Mutating an antibody Fv against CusF

The target was CusF, a Cu(I)/Ag(I) efflux system protein from Pseudomonadaceae.

Target sequence: MNLAHFALATVLLLPTAQAAETATTPAVNQQPTVQTASVTGTVQKLMPEKNRIVIAHGPVPALGWPAMTMGFKATPAQIASLAPGDRIAFEFRSTGMRSTILRIEKR

Starting Fv, with the heavy chain (HC) and light chain (LC) each numbered sequentially: VH: EVQLVQSGAEVKKPGSSVKVSCKASGGTLDDSIVSWVRQAPGQGLEWMGAIDTLVNTPNYAQKFQGRVTITADESTSTAYMELSSLRSEDTAVYYCARLSLEDDGVIYWGQGTLVTVSS VL: NFMLTQPHSVSESPGKTVTISCTRSSGSITNNYVQWYQQRPGSAPTTVIYEDTKRPSGVPDRFSGSIDSSSNSASLTISGLKTEDEADYYCQSQEVRTLALIFGGGTKLTVL

Structure prediction before any mutation:
Amino acid sequence: MNLAHFALATVLLLPTAQAAETATTPAVNQQPTVQTASVTGTVQKLMPEKNRIVIAHGPVPALGWPAMTMGFKATPAQIASLAPGDRIAFEFRSTGMRSTILRIEKR
Amino acid sequence: EVQLVQSGAEVKKPGSSVKVSCKASGGTLDDSIVSWVRQAPGQGLEWMGAIDTLVNTPNYAQKFQGRVTITADESTSTAYMELSSLRSEDTAVYYCARLSLEDDGVIYWGQGTLVTVSS
Amino acid sequence: NFMLTQPHSVSESPGKTVTISCTRSSGSITNNYVQWYQQRPGSAPTTVIYEDTKRPSGVPDRFSGSIDSSSNSASLTISGLKTEDEADYYCQSQEVRTLALIFGGGTKLTVL
Repeated sequence: MNLAHFALATVLLLPTAQAAETATTPAVNQQPTVQTASVTGTVQKLMPEKNRIVIAHGPVPALGWPAMTMGFKATPAQIASLAPGDRIAFEFRSTGMRSTILRIEKR
Repeated sequence: EVQLVQSGAEVKKPGSSVKVSCKASGGTLDDSIVSWVRQAPGQGLEWMGAIDTLVNTPNYAQKFQGRVTITADESTSTAYMELSSLRSEDTAVYYCARLSLEDDGVIYWGQGTLVTVSS
Repeated sequence: NFMLTQPHSVSESPGKTVTISCTRSSGSITNNYVQWYQQRPGSAPTTVIYEDTKRPSGVPDRFSGSIDSSSNSASLTISGLKTEDEADYYCQSQEVRTLALIFGGGTKLTVL
């Protein structure tokens, strides 16, 4: 079957969605998607050649995250200071699936 | 630069299984989220599941839980999606899509694999 | 989980500007990055906007993305429309816990 037979409705050419109102949108009230948060967790695995730490962390309410295990980007110095099983408190910056440790402390 | 090349089209009978491959060319699948997304004829994009290749952990959409298996083979830079107990409504183009956790945040798509399920 | 709602279709003449909306049903649009994909008939989707506003290399600057937290929506704006822009456009966001890609229903852009 051909995708070219996608039946488009004939209710095209209504310019209400494209009205020249772009100047009236709140151009300055855009919030960034990148957010910082703090949480505690336990180091599960260190992957120095990939600049990653796998952490089982507690909930992160500010981001709507439950407790879970994920990889965080980290510097070689941060990784060298840790061992699997270490309990940590850390601050991170996140774009969702890509998260980077900003500060980290052993507990 | 990195291209995702998928296996060829397949015709399957109801009740059978299909396994679609997705190979990284010009790079690897290391440190990536590889998703599988399907598109039935004339329909939108439907996420089926993904694998985080860093921790080798798959996650599946609830709709496909129990029928889909997603794996990755680092040695061949290939991800796989297997869908079992096929039905006619599983007829679709199946795409792999990769987000590199090391590079920019751009998702790159494979060319798609048509799977036709017919009696 | 949340849904993303797009108009089913939009149309506009060559040289003009079109805006395609993507409204998030629950939780803030700013919680997760929004991507936009272009899909021409018979082809795989390609990324035209990522991380809300960024263009991949090779995507012309007449494609732009924006976020409006007050309407809880993202928008794709295509200025200087060309006939080759006729395609389906999908917005997409993500759910971190499950790795899920959440897609809008898609918008057919017709360039008349």

All structures and binding effects here are model predictions, so experiments might show something different.

Trial 1 made the mutations LC E95→Y/L99→Y in the starting design, and predicted affinity was essentially unchanged. LC position 95 had no stable contact with the target as either residue, while the tyrosine at LC 99 lay against target M97 as the leucine had. The binding pose shifted and LC D52 lost its hydrogen bond to target T33. The two rings had found no new partners, and the starting design remained the current lead.

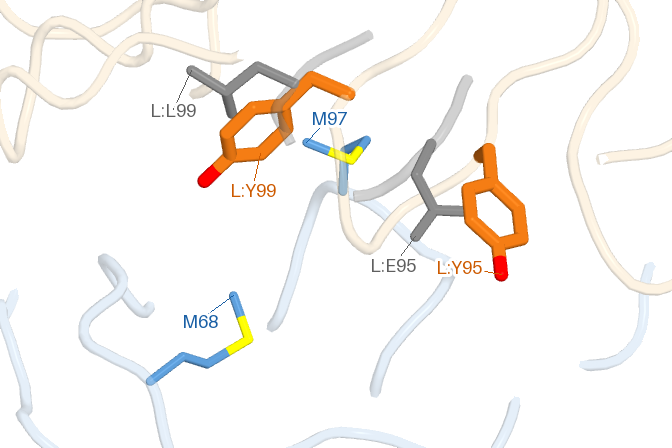
LC E95→Y/L99→Y with target M68 and M97, showing old side chains in gray, new ones in orange and target residues in blue. The close-ups each come from a single predicted structure, whose polar contacts are dashed; the text follows the consensus of the predictions, so the two can differ.

Trial 2, HC D30→Q/LC Y33→S, ranked level with the current lead and was set aside. The glutamine gave up a salt bridge to target K50. The serine traded the tyrosine's packing against target T33 and T95 for hydrogen bonds to the T95 backbone, and nearby LC residues gained contacts as the pose moved. A loss on one chain may have offset a gain on the other.

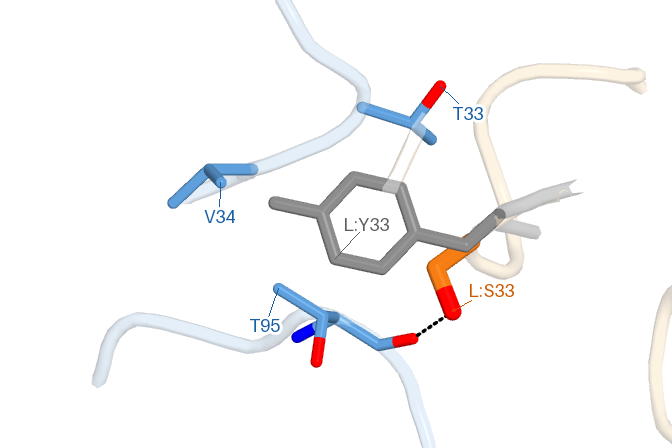
LC Y33→S with target T33, V34 and T95.

With LC T30→M/A100→L in trial 3, predicted affinity held steady, and neither mutation was kept. The threonine had only grazed target P32, T33 and Q35, and in a shifted pose the methionine did no more against target Q31, T33 and Q35. LC position 100 had no lasting contact before or after, so the extra hydrophobic surface apparently went unused.

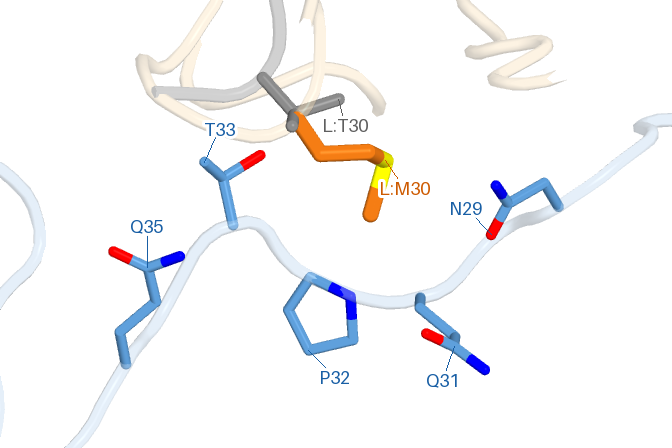
LC T30→M with target N29, Q31, P32, T33 and Q35.

Trial 4 tested LC T30→Q/A100→V, which also ranked about the same and was dropped. The glutamine brushed target Q30, Q31 and T33, as loosely engaged as the threonine had been, and the valine found no regular partner. The pose moved, bringing LC R97 against target W65 but breaking the hydrogen bond from LC D52 to target T33.

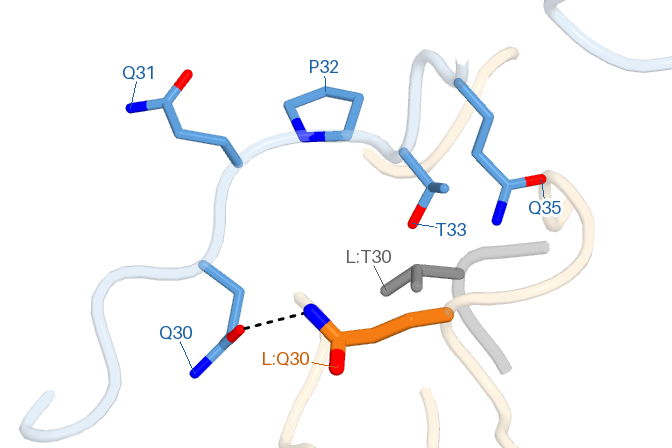
LC T30→Q with target Q30, Q31, P32, T33 and Q35.

In trial 5, HC D30→S/D103→K made no appreciable difference to predicted affinity, and the current lead stood. The pose shifted, and the serine could not replace the salt bridge to target K50, a second hint that this bridge was dispensable. HC position 103 kept its hydrogen bond to target R98 despite the charge reversal, probably because that bond used the binder's backbone.

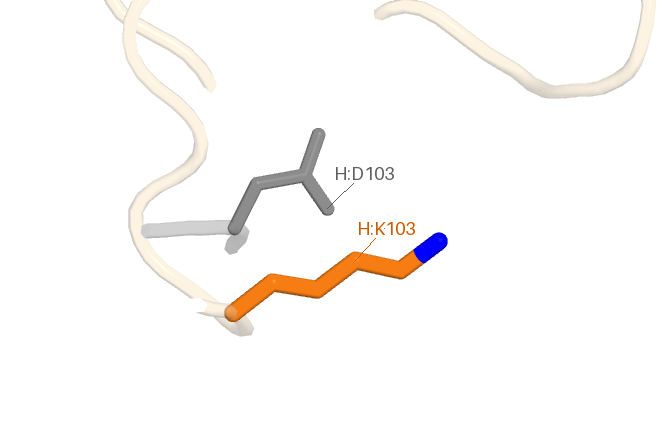
HC D103→K, with no target residue near enough to be drawn.

Trial 6 introduced LC Y33→V alone, and predicted affinity increased. The tyrosine had rested against target T33 and T95, and the valine kept the T95 contact. As the pose adjusted, the LC T30 backbone formed a hydrogen bond to target Q35, LC E51 settled against target T95, and LC D52 against target T33. Removing the bulky ring plausibly let these loops approach more closely. Similar contacts had appeared with serine here, where the accompanying HC mutation or serine's smaller nonpolar surface may have limited the benefit. The valine variant became the current lead.

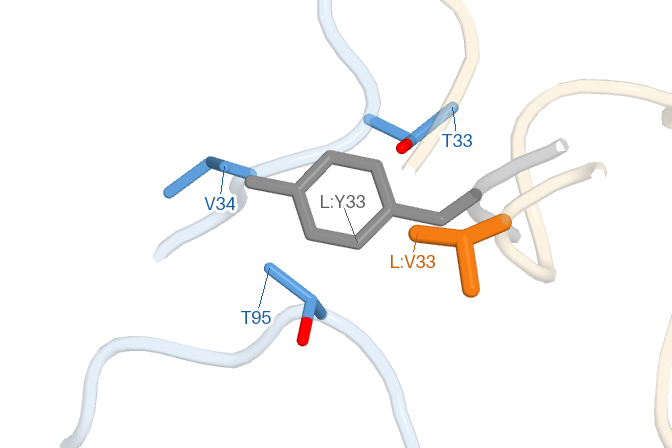
LC Y33→V with target T33, V34 and T95.

LC R97→F, in trial 7, left the modelled interface about as good as before and was not retained. The phenylalanine lay against target P66 and M68, just as the arginine had. A ring can suit such a nonpolar patch, but the hydrocarbon stem of arginine may already have been doing the same job.

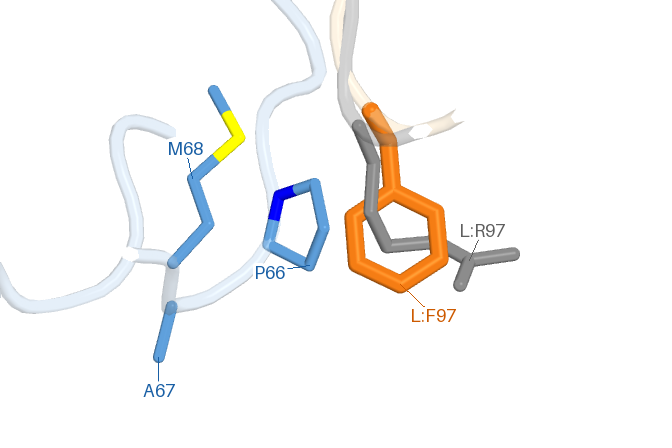
LC R97→F with target P66, A67 and M68.

Trial 8 made LC Q94→R, and predicted affinity decreased, so the glutamine stayed. It had both touched target M97 and hydrogen-bonded to the backbone of target T95, and the arginine kept only the M97 contact. LC I67 also came away from target Q31. A long, positively charged side chain may be a poor match beside this methionine, whose neighbor in the target, R98, is also positive.

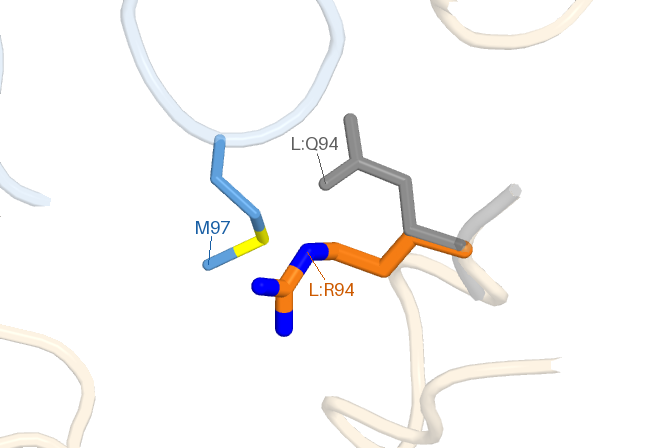
LC Q94→R with target M97, the old binder overlaid on the new pose.

For trial 9, the mutations were LC D52→G/Q94→I, and the ranking hardly moved. The glycine lost the aspartate's packing and hydrogen bonds with target T33. The isoleucine stayed against target M97 but lacked the bond to the target T95 backbone. Elsewhere, LC I67 left target Q31 and HC E102 gained a salt bridge to target R52, which may have compensated. The pair was not kept, but it suggested that the missing T95 bond was not the whole explanation for trial 8.

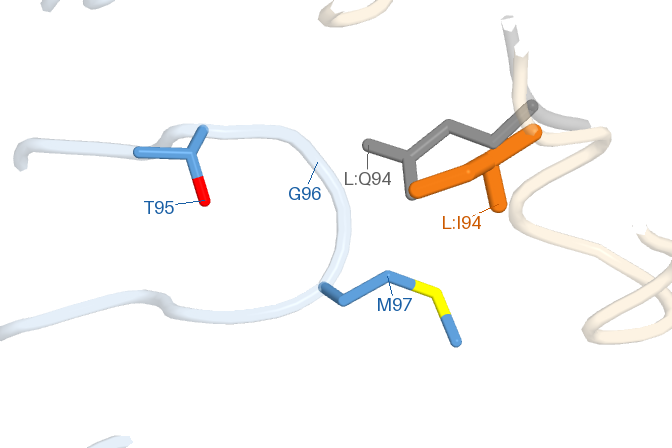
LC Q94→I with target T95, G96 and M97.

Trial 10 combined HC D103→S/LC R97→P, which ranked higher and became the current lead. The contacts did not show why. The serine kept the backbone hydrogen bond to target R98, the proline covered target P66 and M68 as the arginine had, and LC I67 and V96 lost contact with target Q31 and M68, respectively. Proline restricts backbone motion and might have steadied its loop in a way that phenylalanine could not, but neither mutation was tested alone.

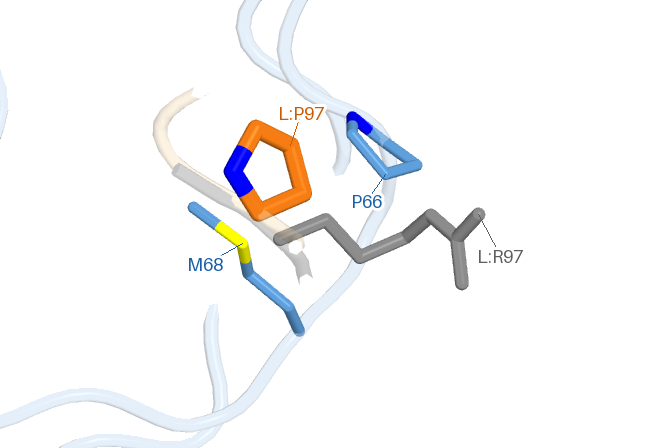
LC R97→P with target P66 and M68.

After HC D30→R/LC A100→W in trial 11, predicted affinity was far lower, and the pair was discarded. The arginine replaced a salt bridge to target K50 with a positive charge close to that lysine. HC D31 moved against target K50 and lost its own bridge to target R52, while LC E51 left target T95. Since neutral residues at HC 30 had been tolerated, repulsion is a likely contributor. The tryptophan lacked even the alanine's faint contact with target M97, but its bulk could also have disturbed the binder.

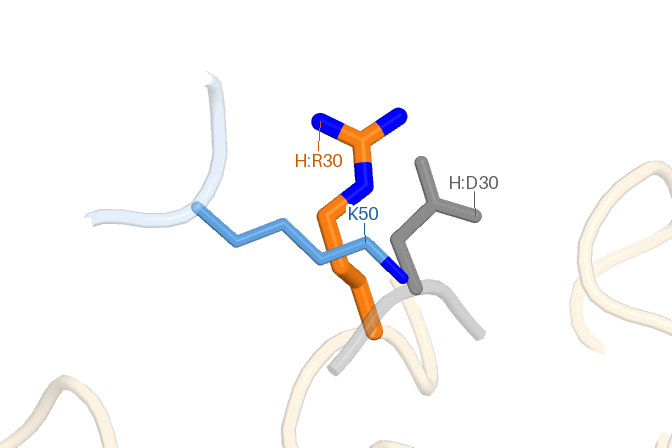
HC D30→R with target K50.

Trial 12 brought in LC N31→S/Q94→D, and the modelled interface improved, giving a new current lead. The serine skimmed target T33 and Q35, where the asparagine had skimmed only Q35. The aspartate stayed against target M97 without the glutamine's bond to target T95, and LC P97 lost contact with target M68. These contacts offer little explanation. A preference for negative charge near target R98 would fit the results with arginine, isoleucine and aspartate at LC 94, although the serine's share cannot be separated out.

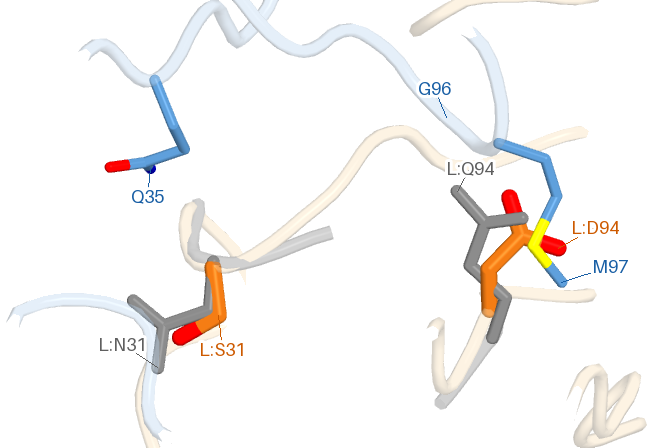
LC N31→S/Q94→D with target Q35, G96 and M97, the old binder overlaid on the new pose.

In trial 13, HC E102→G/LC T30→V gave much the same predicted affinity and was not carried forward. The glycine removed a salt bridge to target K50. The valine formed a hydrogen bond through its backbone to target T33, which the threonine had only grazed, and LC P97 regained target M68. The gains and the loss may have roughly cancelled.

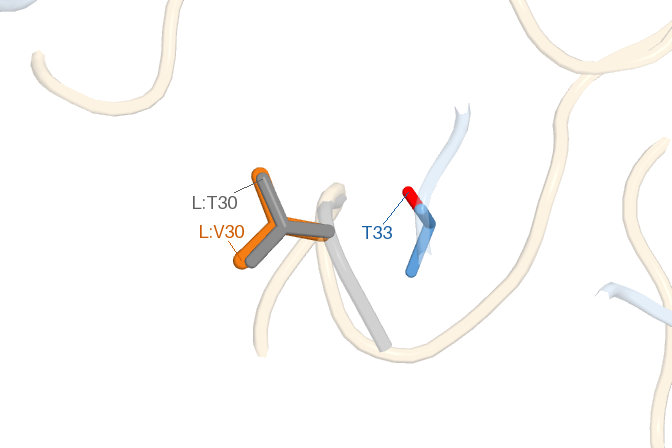
LC T30→V with target T33.

Trial 14, HC D31→W/LC S31→T, ranked alongside the current lead without replacing it. The tryptophan gave up the aspartate's salt bridge to target R52 but spread across target R52, G71, F72 and K73. HC D30 and E102 both formed bridges to that arginine, perhaps covering the loss. The threonine was as peripheral as the serine. Elsewhere, the LC T30 backbone bonded to target T33 and HC L54 left target M47, so the interface was rearranged with no net predicted benefit.

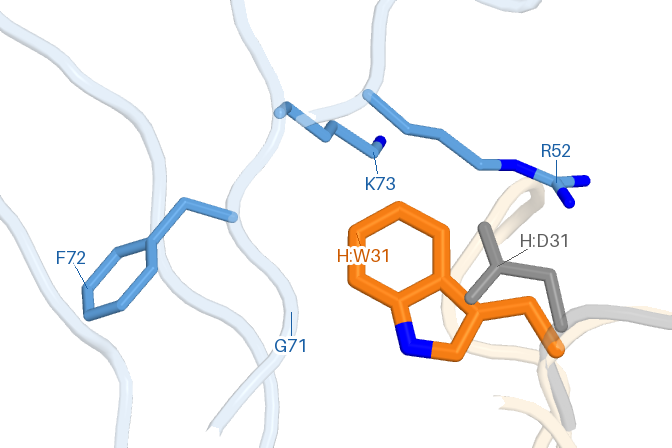
HC D31→W with target R52, G71, F72 and K73.

With LC V96→I alone in trial 15, the modelled interface deteriorated sharply, and the valine was retained. The isoleucine kept the valine's contacts with target W65 and M97 and added target G96. However, neighboring LC P97 moved from target W65 to M68, and HC D30 lost its salt bridge to target K50. Losing that bridge had been tolerated before, so it seems an insufficient explanation. More plausibly, the valine already filled a tight space, and one extra carbon upset the loop's fit.

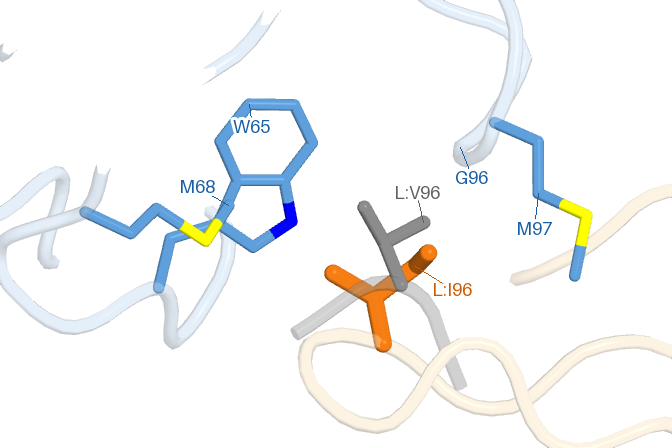
LC V96→I with target W65, M68, G96 and M97.

Trial 16 paired HC S100→D/LC T30→I, and predicted affinity stayed about level, so neither was adopted. The aspartate lost the serine's glancing contact with target R98 and formed no salt bridge, despite its complementary charge. The isoleucine brushed only target Q35, where the threonine had also reached T33. A new hydrogen bond from the HC L101 backbone to target R52 and a contact between LC V33 and target G96 brought no evident advantage.

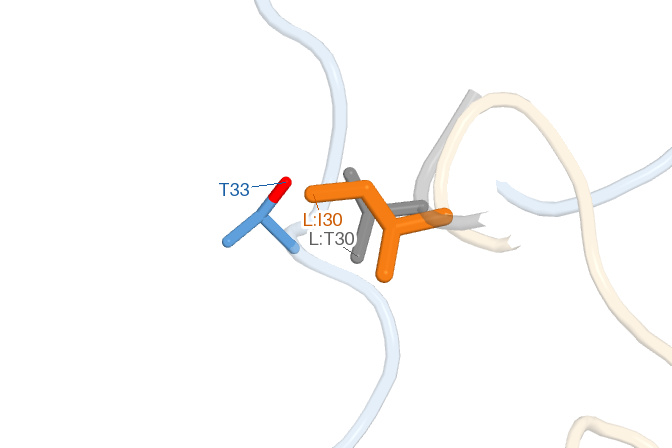
LC T30→I with target T33.

Trial 17 made HC L101→W/I107→Y, and predicted affinity was higher, so both were kept. The leucine had rested on target M97 alone, whereas the tryptophan lay against target R52, K73, R98 and S99. The tyrosine just reached target M97 from a position that had lacked a stable contact, and HC S103 lost its backbone bond to target R98. A broad aromatic ring suits the long stems and positive ends of arginine and lysine, making the tryptophan the likelier contributor, though it was not tested alone.

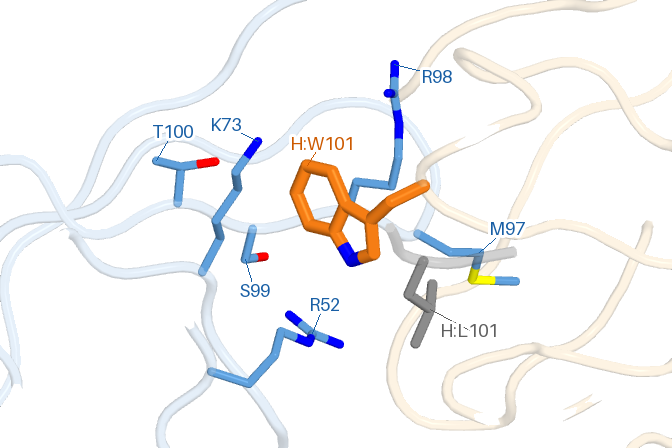
HC L101→W with target R52, K73, M97, R98, S99 and T100.

That variant was the best of the series, ranking far higher than the start, and its interface was predicted with confidence. It carried HC L101→W/D103→S/I107→Y and LC N31→S/Y33→V/Q94→D/R97→P.

Final sequences: VH: EVQLVQSGAEVKKPGSSVKVSCKASGGTLDDSIVSWVRQAPGQGLEWMGAIDTLVNTPNYAQKFQGRVTITADESTSTAYMELSSLRSEDTAVYYCARLSWESDGVYYWGQGTLVTVSS VL: NFMLTQPHSVSESPGKTVTISCTRSSGSITSNVVQWYQQRPGSAPTTVIYEDTKRPSGVPDRFSGSIDSSSNSASLTISGLKTEDEADYYCQSDEVPTLALIFGGGTKLTVL

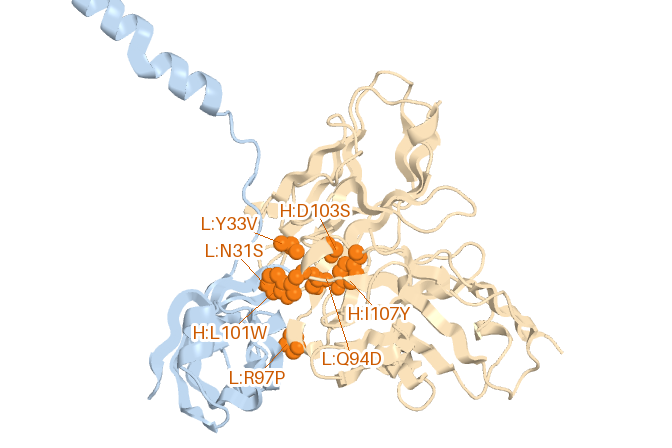
The final complex, with the target in pale blue, the binder in pale orange and side chains that differ from the start as orange spheres.

Overall, the predictions favored a binder that surrounded target M97 with mostly aliphatic side chains, here HC I33, HC L99 and LC L99, joined by aspartate at LC 94. The target's basic residues were met by acids, with HC D30 at target K50, HC D31 at target R52, and HC D104 and LC E51 at target R98. A large aromatic at HC 101 lay among target R52, K73 and R98. Hydrophobic HC L54 and V55 covered target M47 and V54, while compact LC V96 and P97 fitted the patch formed by target W65, P66 and M68. Near target T33 and T95, valine was preferred to tyrosine at LC 33.

The predictions argued against arginine at LC 94, even the small step up to isoleucine at LC 96, and the combination of arginine at HC 30 with tryptophan at LC 100. Variants at the loosely engaged LC 30 brought no gain. Individual salt bridges could often be traded away, so the modelled interface seemed to depend more on a close fit and on avoiding direct charge clashes than on any one polar contact.